# Fitting a minibinder to a Rap1a immunity protein domain

A phenylalanine on a target loop meets the first and third helices of an 82-residue minibinder. It belongs to a Rap1a immunity protein domain-containing protein from *Parashewanella spongiae*, and lies beside a helical surface where glycines are interspersed with large nonpolar side chains.

Target sequence: MWKKALVATLAVASSTTSADFFDGNELVHRLNGGDANTSFSKGLAAGFIVGVYDTVGSKYCPPSNIYTGQLYLVVRKYLDANPEQLQSPASKLVEEAVAEAFPCDKPYK

Starting binder: SEREELKAMKKALAKGIKFGLKSMEKFAKKNPKAAAKAMKAMKKLMKKLKKIDDDEDDPPFIKQRLMYIYKNLKKLQEELDS

The two are predicted to dock like this:
Amino acid sequence: MWKKALVATLAVASSTTSADFFDGNELVHRLNGGDANTSFSKGLAAGFIVGVYDTVGSKYCPPSNIYTGQLYLVVRKYLDANPEQLQSPASKLVEEAVAEAFPCDKPYK
Amino acid sequence: SEREELKAMKKALAKGIKFGLKSMEKFAKKNPKAAAKAMKAMKKLMKKLKKIDDDEDDPPFIKQRLMYIYKNLKKLQEELDS
């Protein structure tokens, strides 16, 4: 119970600035490609994920030569597993996905 | 901090524009006129993005400019989808 309450509290406390750009629902939609210009929509989503990772990834312990395809799968897996959090800012969700996948107490093997 | 988050967002938008430009190169084979228009718009937005001084400008001002760039990218994508 308390672990779930802590996570919800942190999500609320950190969401105000980032919520103005777009949320996890929009990130999922763009990763799925949308309609006629799927390459453009996927490109925008991919660039967003890489941009956040380049900024925050050093706080975690990912492999030093992670392939961008693996990064996209890690983020997609997190979004798919956490549909109740998709109203959170997309940048927060990308960071959480990286933190979950590559914690420093259990480094990537 | 708010400044670190805004720096992350600036970098994210820059990467997004770069990937968007790459995808328009492939689209140009099917519709060169629409692709050229979209690339011109994205390059203009990239120039505006690069003018933001995320170390010196006030965070509310940075946020306002980043939101403007994002809204224009979203509108451009919707036009290309229609």

That phenylalanine is target F21. Binder helix 1 runs along the target from S39 to T55, helix 2 touches target F40, and helix 3 reaches the charged target residues D20, E26 and R30.

All structures and binding effects here are computed predictions, not experimental findings. Each variant makes swaps in the binder and is compared with the baseline, the best design so far.

## 1. Y70I/Q77Y/D81L

In helix 3, binder Y70 rests against target F21 and F22 and hydrogen-bonds to E26. Binder Q77 touches target F40 and hydrogen-bonds to R30, while binder D81 grazes target A36 and N37.

The variant ranks far lower and is dropped. It has no reliable predicted placement, so its new contacts are unknown. Replacing polar groups with greasier ones may suit this partly charged edge poorly.

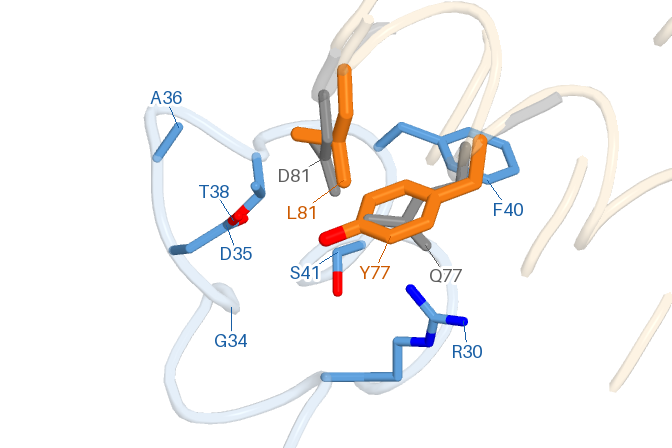
Binder swaps Q77Y/D81L near target R30, A36 and F40, with old side chains gray, new ones orange and target residues blue. Each close-up shows one of several predicted models, with close polar atoms joined by dashes; some don't hold up in repeat predictions, and the text doesn't count them.

## 2. L66D/L80F

Both leucines sit in binder helix 3, L66 against target F21 and L80 against target F40.

This is expected to be a much weaker binder, and its position on the target is uncertain. Aspartate beside an aromatic ring could lose water without gaining a charged partner, though the bulkier residue at position 80 may also contribute.

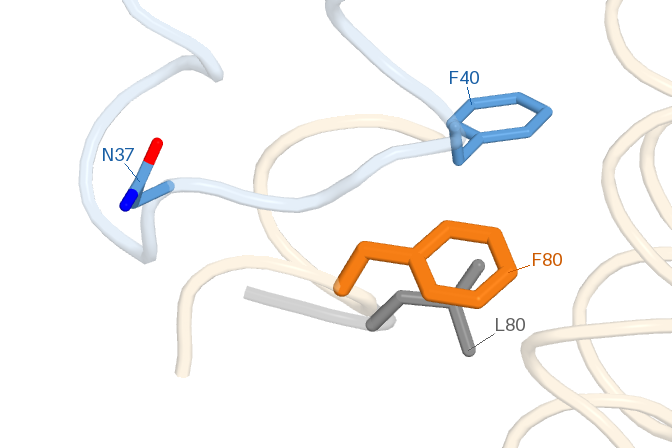
Binder swap L80F beside target N37 and F40.

## 3. E5Y/K15P/D81Y

In helix 1, binder K15 lies across target G47, V50 and G51 and forms a salt bridge with D54. Binder E5 only brushes target S14, T17, S18 and S91, and binder D81 is similarly peripheral.

The design ranks lower, with no dependable pose. Proline is a plausible cause, since it removes the positive charge and interrupts helical hydrogen bonding, but its effect cannot be separated from that of the tyrosines.

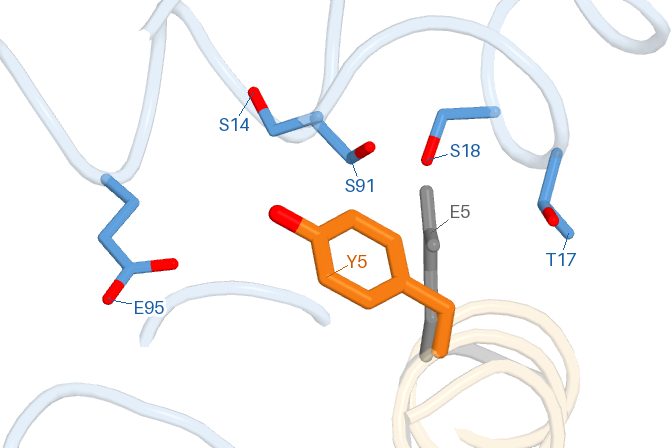
Binder swap E5Y, overlaid on the baseline pose, near target S14, T17, S18 and S91.

## 4. K11N/A12Y

Binder K11 lightly touches target G51, D54 and T55. Its helix 1 neighbour A12 sits against target F48 and G51.

The modelled interface deteriorates, and no clear arrangement emerges. Tyrosine may be too large where the helices approach closely, and asparagine is generally a poor helix former.

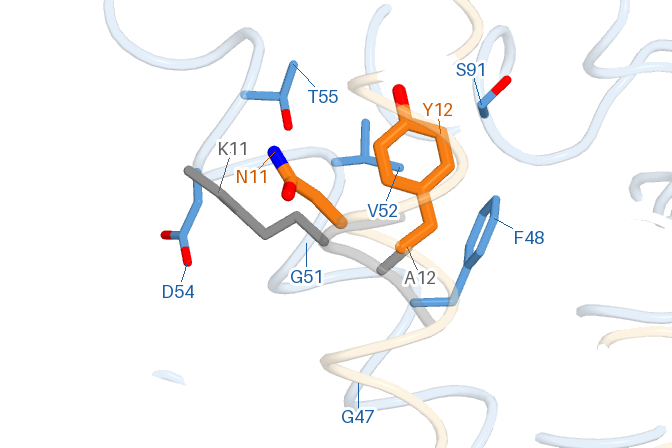
Binder swaps K11N/A12Y facing target F48, G51, D54 and T55.

## 5. M9L/L73K

Binder M9, in helix 1, contacts target F21 and F48. Binder L73, in helix 3, skims target F40 and L44.

A much weaker binder is expected. There are no trustworthy new contacts to inspect, but lysine would bring a charge toward nonpolar surface, and leucine may fit differently from flexible methionine.

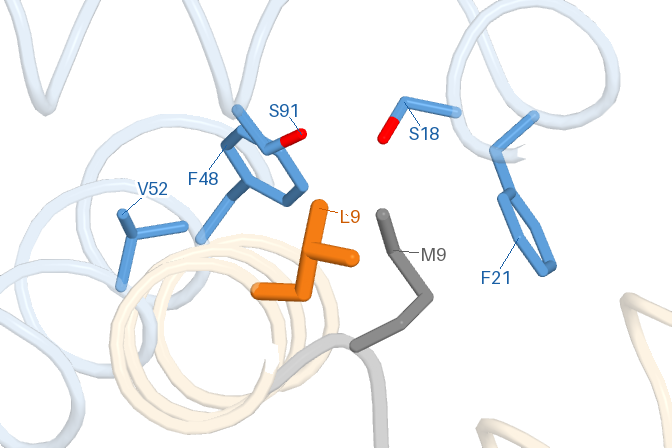
Binder swap M9L, overlaid on the baseline pose, near target F21 and F48.

## 6. M9I/K15R

These helix 1 swaps replace binder M9, which meets target F21 and F48, and binder K15, which pairs with target D54.

The ranking is essentially unchanged, so the starting design remains the baseline. Binder R15 keeps the lysine's packing and salt bridge, while I9 retains target F21 and trades F48 for S18. Elsewhere, binder E2 gains contact with target T17, and binder K11 with target G51. Preserving charge and hydrophobic character seems to be tolerated here.

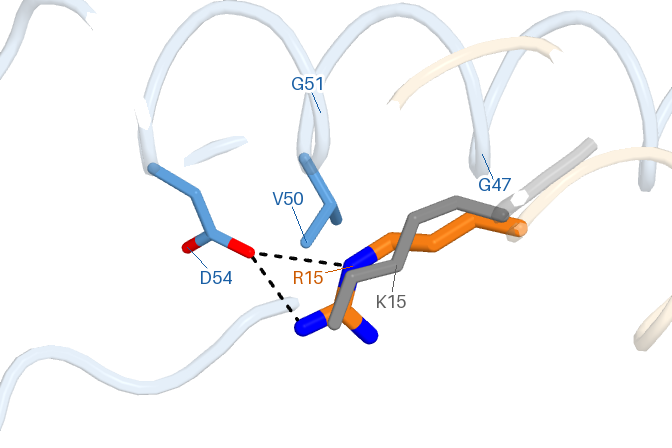
Binder swap K15R alongside target G47, V50, G51 and D54.

## 7. K15R/Y70K

Arginine again replaces binder K15, the partner of target D54. Lysine replaces binder Y70, which contacts target F21, F22 and E26.

This pair ranks lower and cannot be placed with confidence. Because K15R is tolerated in variant 6, suspicion falls on a new charge near the target's rings, although neither swap is tested alone.

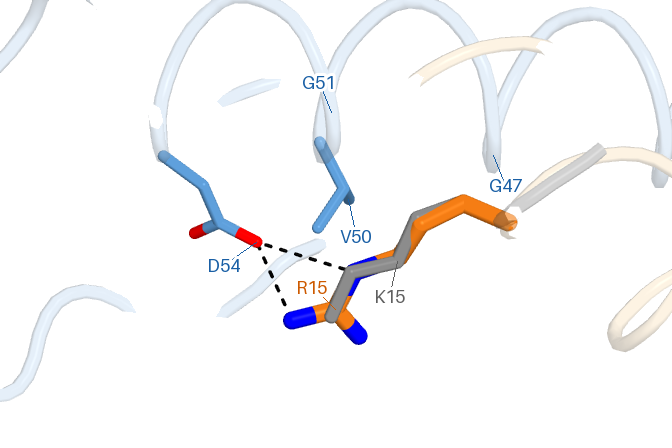
Binder swap K15R with target D54 and nearby G47, V50 and G51.

## 8. A8Q/G16V/M24W

Along helix 1, binder A8 touches target T55 and binder M24 touches target F40. Between them, binder G16 has only glancing contact with target G43, L44, G47 and F48.

The result is expected to be a weaker binder, and its pose is unresolved. Every swap adds bulk, so any could crowd the interface. Valine also branches right beside the backbone, leaving little freedom to avoid a clash.

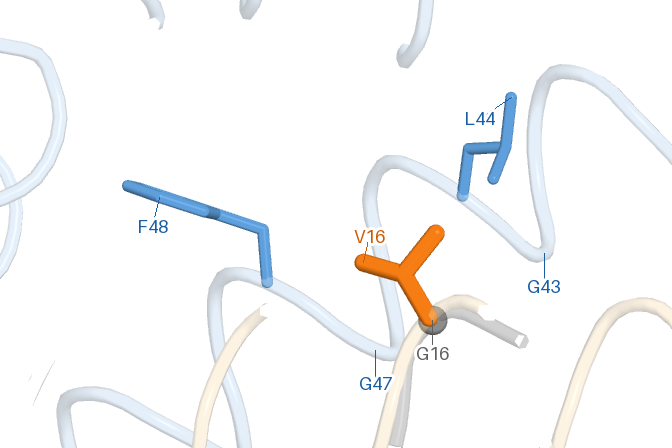
Binder swap G16V opposite target G43, L44, G47 and F48.

## 9. A12T/K74E/D81S

Binder A12 adjoins target F48 and G51. In helix 3, binder K74 forms a salt bridge with target E26, and binder D81 just reaches target A36 and N37.

The modelled interface deteriorates sharply, leaving no credible pose. Reversing the charge at position 74 could turn attraction into repulsion, while threonine would put a hydroxyl against nonpolar surface.

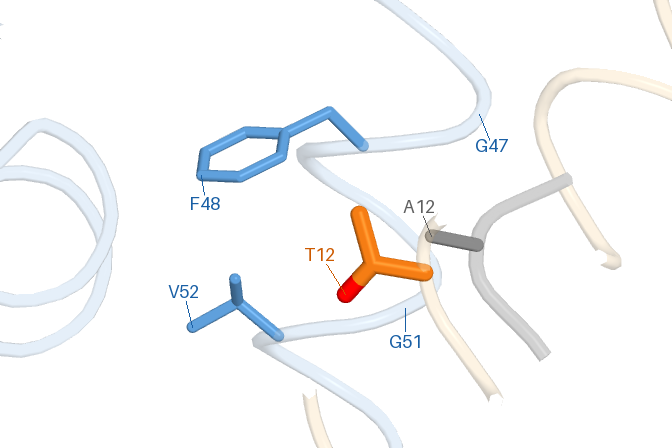
Binder swap A12T near target F48, G51 and V52.

## 10. E2I/F19I/K63E

In helix 1, binder E2 has no lasting target contact, whereas F19 covers target G43, A46 and G47. Binder K63, in helix 3, pairs with target D20.

The variant ranks far lower, and its contacts cannot be assigned. Small target residues offer a shallow surface that a flat ring may cover better than isoleucine does. Glutamate facing target D20 is another possible cost.

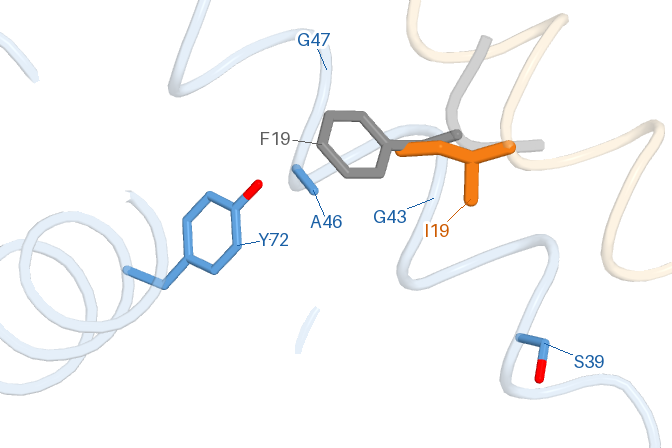
Binder swap F19I over target G43, A46 and G47.

## 11. A8N/G16W

Binder A8 lies against target T55, and binder G16 faces target G43, L44, G47 and F48 with little contact.

Predicted binding is much weaker, with no settled placement. Tryptophan's large, rigid ring system may hold the helices apart, and asparagine may destabilize binder helix 1.

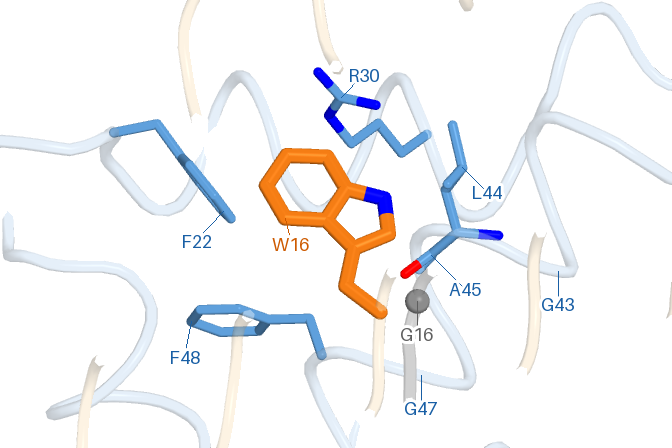
Binder swap G16W among target F22, L44, G47 and F48.

## 12. M9Y/G16Q/K63L

Binder M9 leans on target F21 and F48, binder G16 skirts the surface around target L44, and binder K63 makes a salt bridge with target D20.

This combination ranks lower and yields no reliable geometry. Glutamine is flexible, but its amide may lack partners in these nonpolar surroundings. The added ring and the removed charge could matter too.

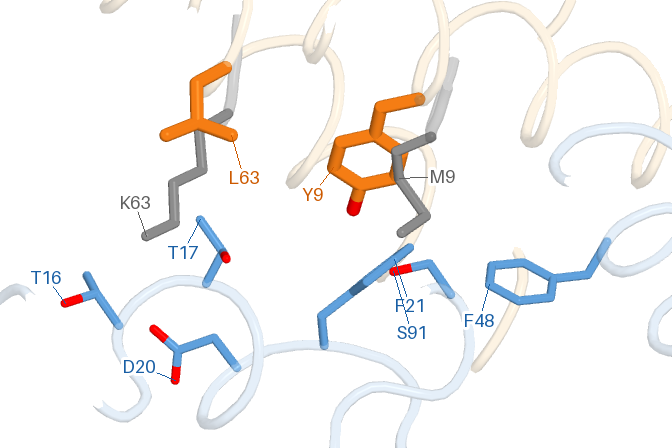
Binder swaps M9Y/K63L near target D20, F21 and F48.

## 13. E2D/F19P/D81E

Binder E2 and D81, near the ends of the chain, have little or no target contact. Binder F19 spreads over target G43, A46 and G47.

The modelled interface deteriorates, and the binder's placement is doubtful. The acidic swaps are conservative, so the likelier explanation is proline, which removes the ring and can kink a helix.

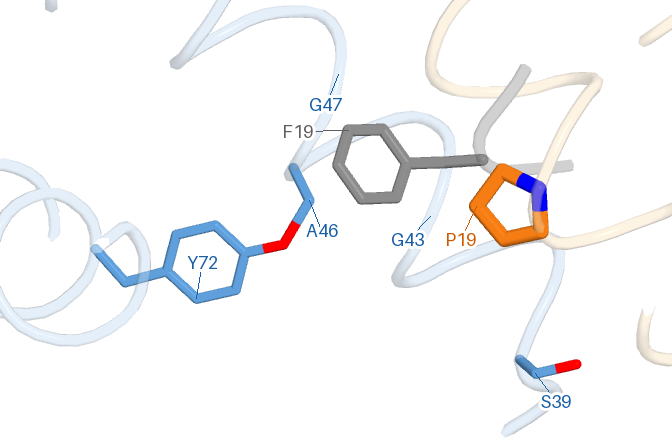
Binder swap F19P beside target G43, A46 and G47.

## 14. K11L/G16M/Y70Q

Binder K11 grazes target G51, D54 and T55, and binder G16 grazes target G43, L44, G47 and F48. Binder Y70 contacts target F21, F22 and E26.

The variant ranks far higher and becomes the baseline, carrying all three swaps forward. Binder M16 reaches target F21, F22, L44 and F48. Binder L11 rests on target D54, and binder Q70 keeps only target F21.

The pose also shifts. Binder M9 leaves target F21 and F48 for A19, and binder A12 loses target F48. Meanwhile, binder K30 gains target A36, and binder L73 gains target F21.

Methionine plausibly suits this cluster because it is long, unbranched and nonpolar, a combination that valine, tryptophan and glutamine each lack. Still, the gain belongs to the swaps together. It also shows that tyrosine at binder position 70 is dispensable in this setting.

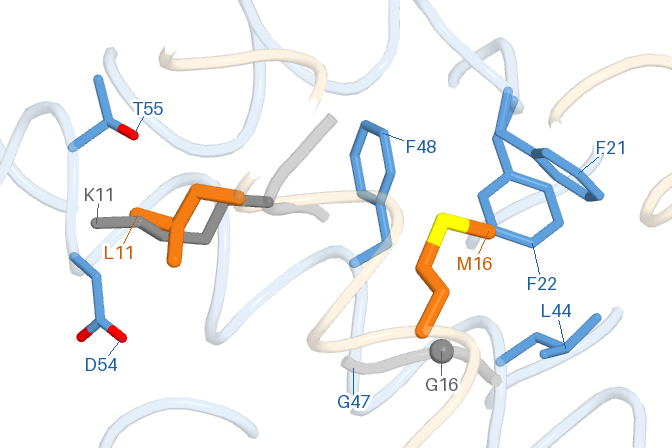
Binder swaps K11L/G16M with target F21, F22, L44, F48 and D54.

## 15. M16K/G20L

Binder M16 now nestles among target F21, F22, L44 and F48. One helical turn along, binder G20 lightly touches target F40, G43 and L44.

Against the new baseline, this is expected to be a much weaker binder, and no convincing pose appears. Lysine has a reach similar to methionine's but would bury a charge in the cluster. Leucine may also need more room than position 20 offers.

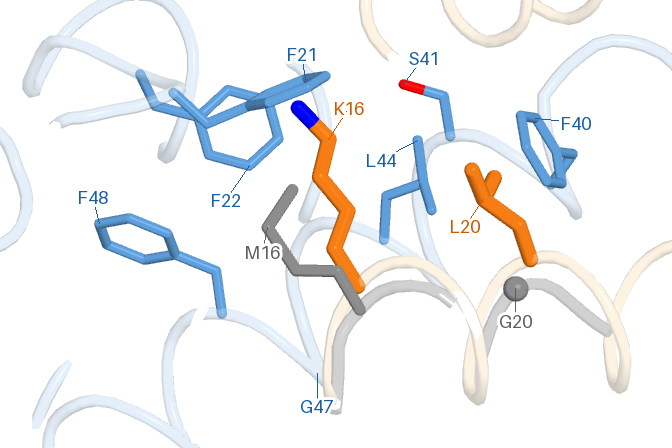
Binder swaps M16K/G20L, overlaid on the baseline pose, near target F21, F22, F40, L44 and F48.

## 16. A12I/S23A

In the shifted pose, binder A12 only brushes target G47 and G51. Farther along helix 1, binder S23 makes backbone-mediated hydrogen bonds with target S39.

The modelled interface improves, and both swaps are kept. Binder I12 fits against target F48, G51 and V52, and binder L11 gains target G51. Binder A23 gives up the hydrogen bonds and merely skims target S39, F40 and G43.

Isoleucine probably fills space left by the shift, while alanine may steady the helix. Tyrosine and threonine at position 12 differ in chemistry and appear only in the starting background, so those variants are not direct comparisons.

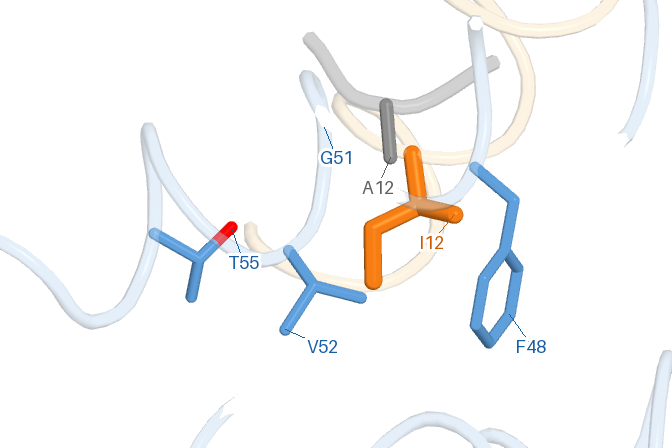
Binder swap A12I against target F48, G51 and V52.

## The resulting design

Variant 16 is the best design overall. It carries K11L/A12I/G16M/S23A/Y70Q, ranks far higher than the start, and has a confidently predicted interface.

Final binder: SEREELKAMKLILAKMIKFGLKAMEKFAKKNPKAAAKAMKAMKKLMKKLKKIDDDEDDPPFIKQRLMYIQKNLKKLQEELDS

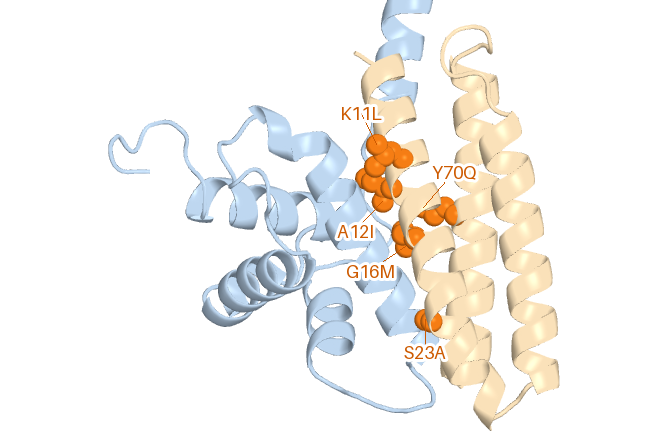
The whole final complex, with the target pale blue, the binder pale orange and side chains that differ from the start as orange spheres.

## What this target wants

The predictions favor a nonpolar face on binder helix 1. At its centre is a flexible methionine at position 16, reaching target F21, F22, L44, G47 and F48. On one side, aliphatic binder residues at 11 and 12 cover the area around target G51. On the other, an aromatic ring at binder position 19 lies over target G43, A46, G47 and V50. Binder position 15 suits a long, positive side chain that pairs with target D54.

The favored design also surrounds target F40 with binder M24, M42, L76 and L80, and covers target F21 with binder Q70, L73, K74 and Q77. Complementary charges line the edge, with binder K74 meeting target E26 and binder D81 meeting target R30.

Because the swaps come in groups, the cautions are inferences. The predictions disfavor charges aimed at nonpolar patches, acids facing target acids, prolines within helix 1, and large rings at binder positions 12 and 16. They favor added bulk where a nonpolar side chain can follow the target's shape, even at a position that begins with little contact.